# Mutations in a minibinder against a Methylobacterium haemolysin-type domain

The surface covered by the binder consisted mostly of β-strands, with leucine, isoleucine, valine and aromatic side chains lying among acidic residues and adjoining loops. It belonged to a haemolysin-type calcium binding-related domain-containing protein from an unclassified Methylobacterium.

Target sequence: MKGGSGDDVIYGNQGDDVLFADQGVDRLFGGEGNDILIAGDGLSKMEGGRGLDLYKISNFTGTGNIFIKDIGEEDAIVFESTSIENIEYISDGYDMIFYDKADFEDNGVFDRAVRVENFLLNADYRIELIGDISGAYYSTDSII

Starting binder, a helical protein of 64 residues: QSLADFLQAILDVYEEEGADDIFSPPFVRFLRNLARRMRNSKRRREYRRAMKAAVRRARRRRAQ

A model of the two together, with the target as the first chain:
Amino acid sequence: MKGGSGDDVIYGNQGDDVLFADQGVDRLFGGEGNDILIAGDGLSKMEGGRGLDLYKISNFTGTGNIFIKDIGEEDAIVFESTSIENIEYISDGYDMIFYDKADFEDNGVFDRAVRVENFLLNADYRIELIGDISGAYYSTDSII
Amino acid sequence: QSLADFLQAILDVYEEEGADDIFSPPFVRFLRNLARRMRNSKRRREYRRAMKAAVRRARRRRAQ
């Protein structure tokens, strides 16, 4: 279902799904199955749910953070417009924040970043793989 | 390994269904590059069937 100009939620429920955070869609819930959740240009909240899930991040131009609450194994974040050499990370409590180093702000506020909630709290909430459009990737085991 | 099969299944469906309306050219290039670097497993066909249904549902959502 395509959302209107207001805040919208999309649920994938059972089965594999491809969900877009198009204009006006704030929240994506994959549910069960292997899902692809595609972030919009603004604030997005994404939960892949159970199964193998892929979070696609289009670009870091614009404002609004992307929030991911992941559960399960073999999940991945993919940066479409930014090389992983330019993606840095920092912890905030149990959360892990991934951001473009060219977009860094030294006042502690990011214009656009990907926050993975509870990444450090429990392996179940960890995204296992970070990749980019060149096909380069790394396991997040390397950043604990 | 399951991820590699899942990525390859997405690519298979893209080629089969002509899904330019679902997956942008940059995203497809990304999937090809990433899948090339990963070892495949035995689950590609299973994932392909499920992803085909997912793409058809996504099409219907976006057409409305």
């Amino acid at each position: 279902m395509k959302g209107g100009s207001g805040d919208d939620v999309i649920y994938g429920n059972q089965g594999d799904d491809v969900l877009f955070a198009d204009q006006g869609v704030d929240r994506l819930f994959g549910g069960e199955g292997n899902d692809i959740l595609i972030a919009g240009d603004g604030l997005s909240k994404m939960e892949g749910g159970r199964g193998l899930d892929l979070y696609k991040i289009s670009n870091f131009t614009g404002t609004g953070n992307i929030f991911i609450k992941d559960i399960g194994e073999e999940d991945a974040i993919v940066f479409e417009s930014t090389s992983i050499e330019n993606i840095e990370y920092i912890s905030d409590g149990y959360d892990m924040i991934f951001y473009d180093k060219a977009d860094f702000e030294d006042n502690g506020v990011f214009d656009r970043a990907v926050r993975v909630e509870n990444f450090l709290l429990n392996a179940d909430y960890r995204i296992e793989l970070i990749g980019d459009i060149s096909g380069a990737y790394y396991s997040t085991d390397s950043i604990i | 390994q399951s991820l590699a099969d899942f990525l390859q299944a997405i690519l298979d469906v893209y080629e089969e269904e002509g899904a330019d309306d679902i997956f942008s050219p940059p995203f497809v290039r990304f999937l090809r590059n990433l899948a090339r670097r990963m070892r495949n497993s035995k689950r590609r066909r299973e994932y392909r069937r499920a992803m085909k249904a997912a793409v058809r549902r996504a099409r219907r959502r976006r057409a409305q």

All structures and changes in binding were computed, and none was checked by experiment. Each design was made from, and compared with, the best one so far, called the parent.

Design 1. S2P+A50R changed a serine in the binder's opening loop and an alanine in helix 3. Their original contacts were unknown, since the starting binder could not be placed reliably. The variant was predicted to bind more tightly and became the parent. Pro2 rested against target Leu52, and Arg50 formed a salt bridge with target Asp16. Either the nonpolar contact or the charge pair could have helped settle the binder.

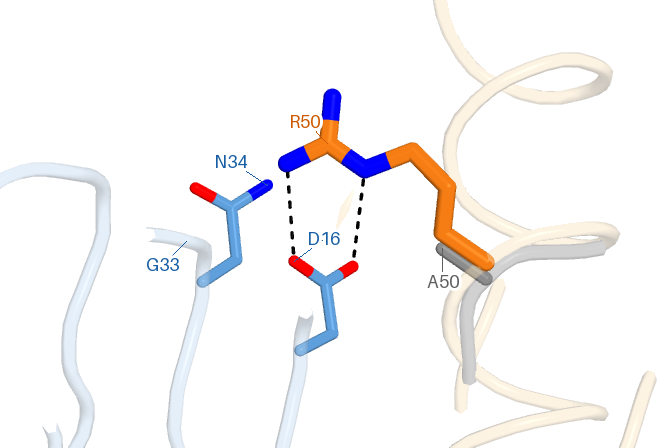
A50R with target Asp16, Gly33 and Asn34; close-ups show the old side chain in gray, the new one in orange and target residues in blue. In every panel, a dashed line is a polar contact in that particular model; the description keeps to bonds found in a majority of the models.

Design 2. L3V shortened a helix 1 leucine whose backbone hydrogen-bonded to target Glu74. Incorporating it reduced the predicted affinity, so the parent stayed. Val3 touched target Leu52, but the hydrogen bond disappeared and contacts shifted on both other helices. Valine, which branches close to the backbone, may have suited the helix less well.

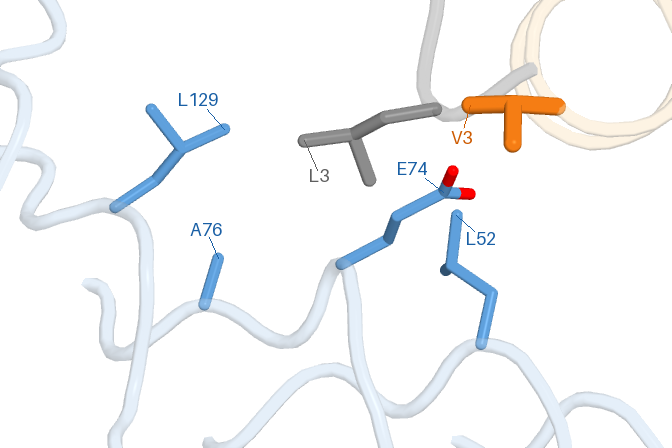
L3V with target Leu52, Glu74, Ala76 and Leu129.

Design 3. R50W+R62A replaced two helix 3 arginines: Arg50 paired with target Asp16, while Arg62 paired with target Asp22 and lay against Phe20. Carrying both mutations, the binder was predicted to be far weaker and was dropped. It had no dependable placement. Removing two positive charges facing an acidic surface was a plausible cause.

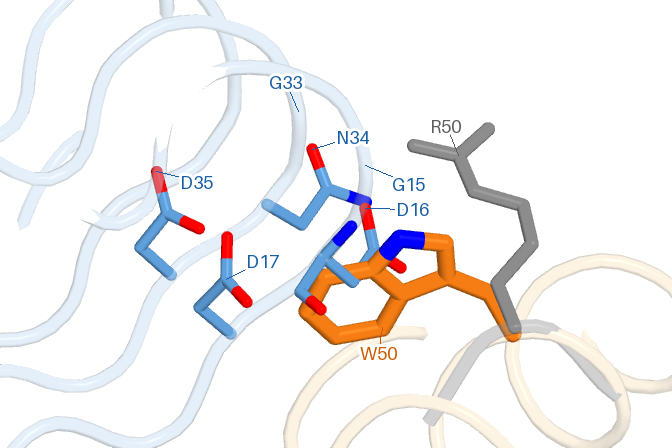
R50W laid onto the earlier design's pose, with target Gly15, Asp16, Asp17, Gly33, Asn34 and Asp35.

Design 4. L7M+L34Y changed Leu7 in helix 1, which grazed target Leu54, and Leu34 in helix 2, which packed against target Leu129 and Tyr137. The variant was expected to bind more avidly, and both mutations were kept. Met7 brushed target Leu54 and Leu129, and Tyr34 retained the leucine's partners. Helix 2 gained contacts with target Ala76, Glu80 and Ser134, although these had also appeared in design 2. An aromatic ring may have fitted better beside target Tyr137, but neither mutation was tested alone.

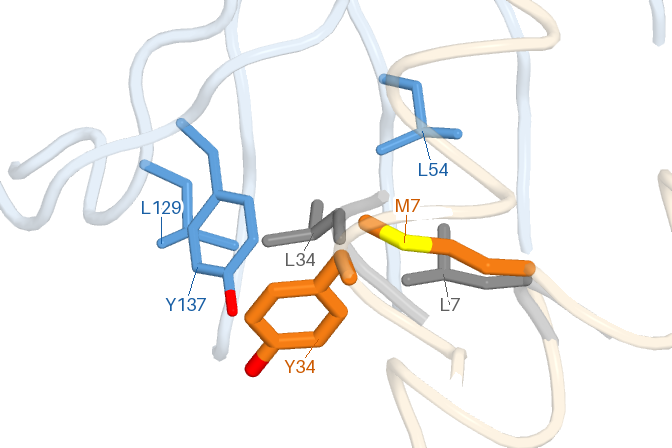
L34Y+L7M with target Leu54, Leu129 and Tyr137, the old binder laid onto the new pose.

Design 5. Y47L+M51N altered helix 3, where Tyr47 touched target Leu52 and Met51 covered target Val18 and Ile36. After these mutations the computed affinity was much lower, and neither was kept. No reliable complex emerged. A short, polar asparagine probably matched the nonpolar patch poorly, though losing the tyrosine ring may also have mattered.

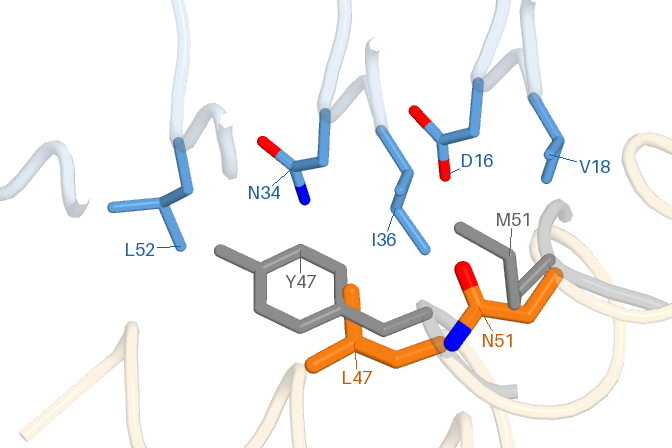
M51N+Y47L with target Asp16, Val18, Asn34, Ile36 and Leu52.

Design 6. N33F+R62F replaced Asn33 in helix 2, which hydrogen-bonded to the backbone of target Gly135 and touched Tyr137, along with Arg62, the partner of target Phe20 and Asp22. For predicted binding the pair was detrimental, and the parent stood. Phe33 merely leaned on target Gly135, and Phe62 made no lasting contact. Phenylalanine could supply neither the hydrogen bond nor the salt bridge, which likely contributed.

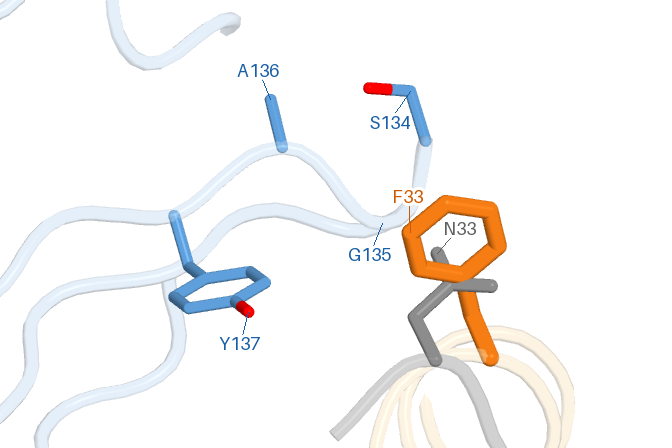
N33F with target Ser134, Gly135, Ala136 and Tyr137.

Design 7. F23M+P26Y changed loop residue Phe23, which sat on target Ile36, and Pro26 in helix 2, which met target Glu80 and Ile133. This variant was modelled as binding less tightly and was set aside. Met23 only skimmed target Lys56, while Tyr26 kept target Ile133 but lost Glu80. Poorer nonpolar packing or a bulky ring near the start of the helix could have been responsible.

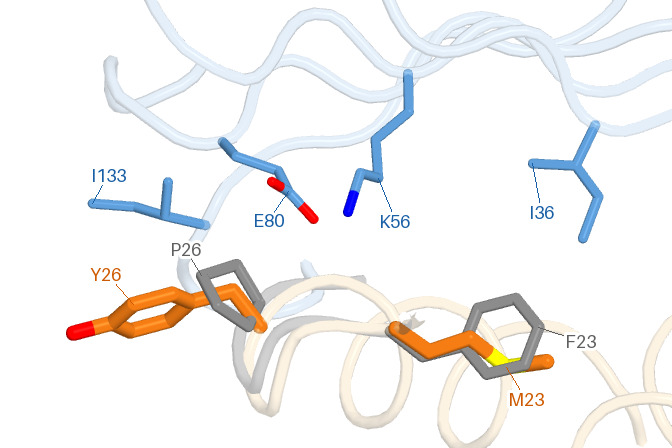
P26Y+F23M with target Ile36, Lys56, Glu80 and Ile133.

Design 8. L31I+N33L changed two helix 2 residues: Leu31, in light contact with target Leu54, and Asn33, which engaged target Gly135 and Tyr137. Incorporating them lowered the expected affinity, leaving the parent unchanged. Ile31 made the same light contact, whereas Leu33 touched target Gly135 without a hydrogen bond. As in design 6, this suggested that nonpolar bulk was a poor substitute for the amide.

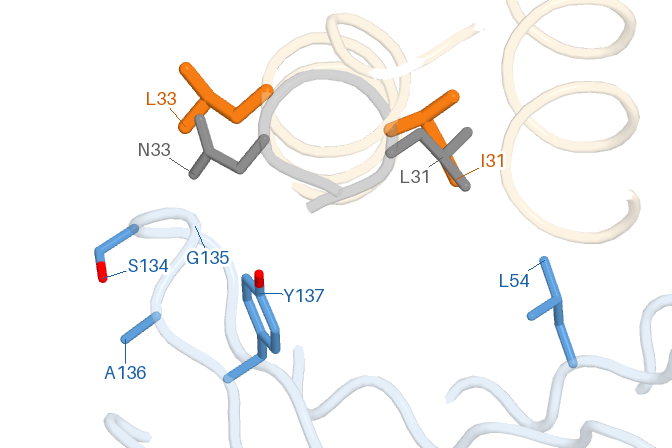
N33L+L31I with target Leu54, Ser134, Gly135, Ala136 and Tyr137.

Design 9. F27E+Y34F replaced Phe27 in helix 2, nestled among target Ile36, Leu54, Lys56 and Val78, and removed the hydroxyl from Tyr34, beside target Leu129 and Tyr137. With these mutations the binder was computed to be much weaker and was discarded. It could not be positioned with confidence. Putting a carboxylate into a largely hydrophobic site seemed the likelier cause, though the two effects were not separated.

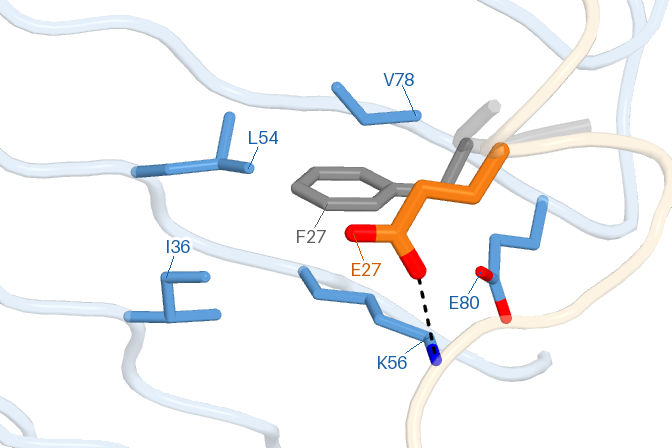
F27E with target Ile36, Leu54, Lys56, Val78 and Glu80.

Design 10. F30W+R61W enlarged Phe30 in helix 2, which lay across target Ala76, Val78, Gly131, Gly135 and Tyr137, and replaced Arg61 in helix 3, which hydrogen-bonded to the backbone of target Val18. The variant was predicted to bind less avidly and was not retained. Trp30 additionally reached target Leu54 and Leu129, but Trp61 had no stable partner, and binder Phe27, Arg29 and Asn33 each lost a contact. The larger ring may have displaced its neighbours, or the missing Arg61 bond may have outweighed the extra packing.

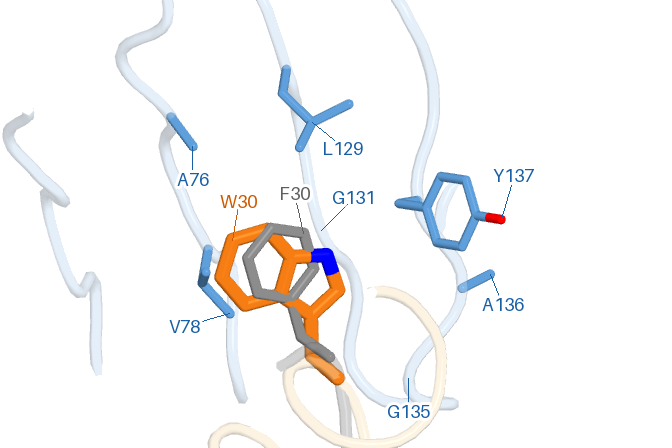
F30W with target Ala76, Val78, Leu129, Gly131, Gly135, Ala136 and Tyr137.

Design 11. F6L+V55A shrank Phe6 in helix 1, which covered target Asn34, Leu52 and Leu54, and Val55 in helix 3, which just reached target Val18. After the change, modelled affinity was lower, and the parent remained. Ala55 still grazed target Val18, but Leu6 no longer met target Leu54, and binder Phe23 left target Ile36. The ring's reach at position 6 was probably useful.

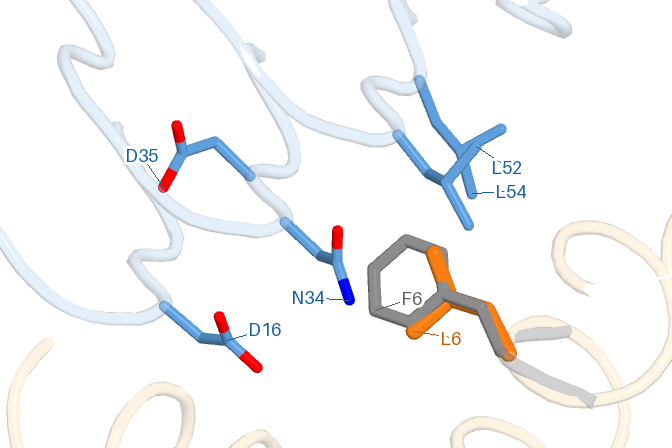
F6L with target Asp16, Asn34, Asp35, Leu52 and Leu54.

Design 12. F30W+V55D again enlarged Phe30, on the patch around target Val78, and put an acid in place of Val55, at the edge of target Val18. In terms of computed binding this was severely detrimental, and it was dropped. No trustworthy pose was found. Since Trp30 had accompanied a smaller loss in design 10, suspicion fell on Asp55, a negative charge near a nonpolar residue on an already acidic target.

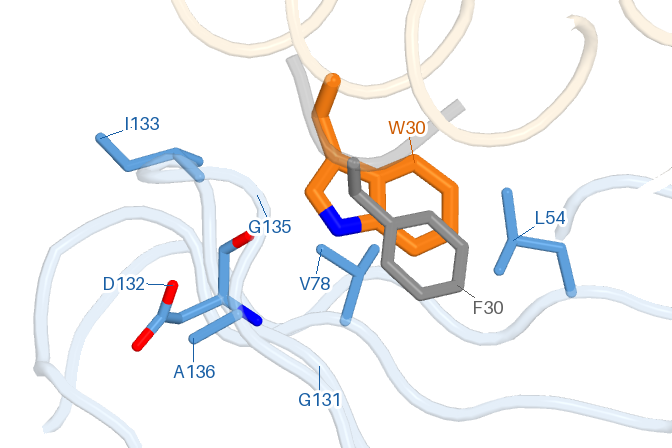
F30W with target Leu54, Val78, Gly131, Asp132, Ile133, Gly135 and Ala136.

Design 13. F30L+A54F removed the Phe30 ring from the same patch and enlarged Ala54 in helix 3, which sat against target Asp16 and Asp17. The variant was predicted to bind far less tightly and was rejected. Its position on the target was unresolved. Leucine may have underfilled one site, phenylalanine may have crowded the other, or both.

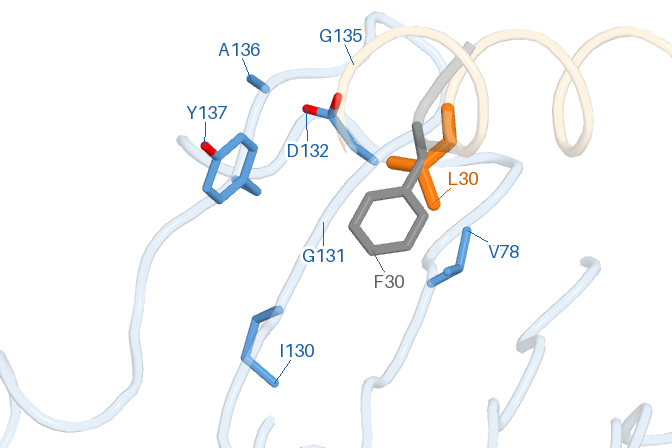
F30L with target Val78, Ile130, Gly131, Asp132, Gly135, Ala136 and Tyr137.

Design 14. M7A+N33E trimmed Met7, which brushed target Leu54 and Leu129, and replaced Asn33, the partner of target Gly135 and Tyr137. Incorporating the pair reduced the computed affinity, so it was not carried forward. Ala7 made no steady contact, and Glu33 touched target Gly135 without bonding to it. Charged glutamate cannot donate a hydrogen bond, which fitted the other replacements of Asn33, although each came with a second mutation.

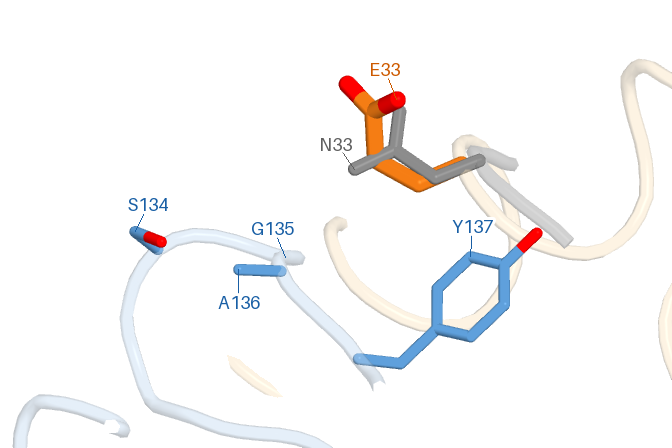
N33E with target Ser134, Gly135, Ala136 and Tyr137.

Design 15. N40S changed an asparagine in the loop between helices 2 and 3 that had no persistent contact with the target. Carrying it, the binder was predicted to be much stronger and became the parent. Ser40 had no such contact either, so the interface did not explain the gain. An effect on the loop's shape was one possibility.

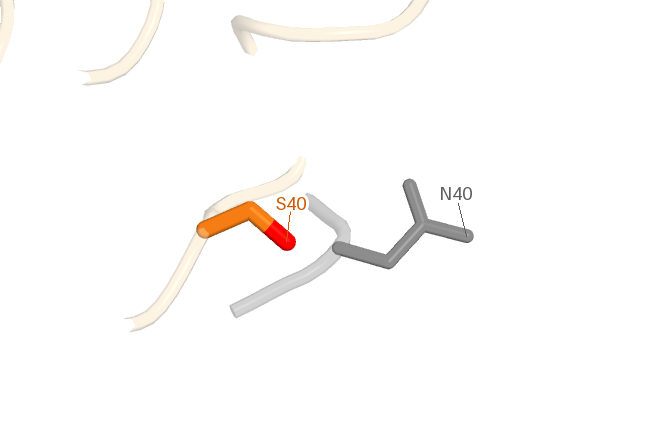
N40S, the old binder laid onto the new pose, with no target residue close enough to draw.

Design 16. P25E+M38S changed Pro25 at the start of helix 2 and Met38 in the following loop, neither in steady contact with the target. The variant was expected to bind more avidly than the parent and was kept. Neither new residue engaged the target, but binder Arg37 gained a hydrogen bond to target Tyr137. The benefit was probably indirect and could not be assigned to either mutation.

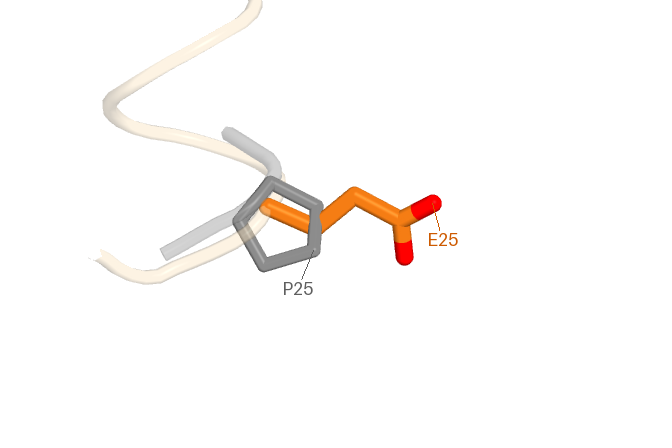
P25E, with no target residue close enough to draw.

Design 16 was the best overall and was predicted to bind far better than the start. It carried S2P+L7M+P25E+L34Y+M38S+N40S+A50R.

Final sequence: QPLADFMQAILDVYEEEGADDIFSEPFVRFLRNYARRSRSSKRRREYRRRMKAAVRRARRRRAQ

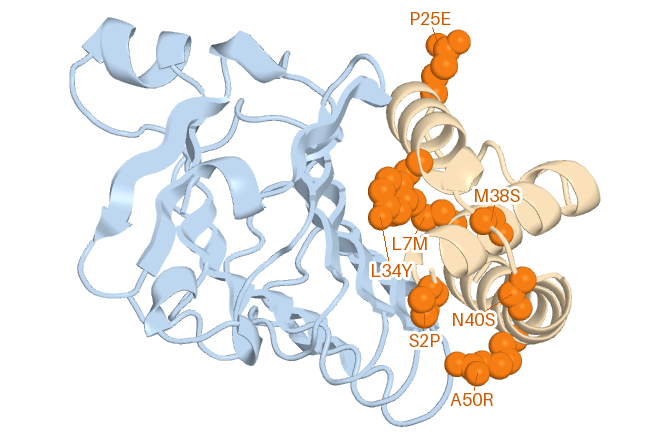
The whole final complex, with the target in pale blue, the binder in pale orange and side chains that differ from the start as orange spheres.

Taken together, the predictions favored a binder that covered the target's nonpolar strands with large hydrophobic side chains. Binder Phe27 and Phe30 lay around target Val78, Phe6 and Tyr47 on target Leu52, Phe23 and Met51 on target Ile36, and Tyr34 against target Leu129 and Tyr137. Around this core they favored an amide at binder position 33, bonding to the backbone of target Gly135, and arginines at binder positions 50, 61 and 62 along the target's acidic stretch from Asp16 to Asp22. Serine at binder position 40 gave a large predicted gain from outside the interface.

The predictions disfavored acidic or polar residues at binder positions 27, 51 and 55, bulk at 54, valine at 3, resizing Phe30, shrinking Phe6, and trading the polar contacts for hydrophobic ones. Only L3V and N40S were tested singly, so the other preferences remained inferences from paired mutations.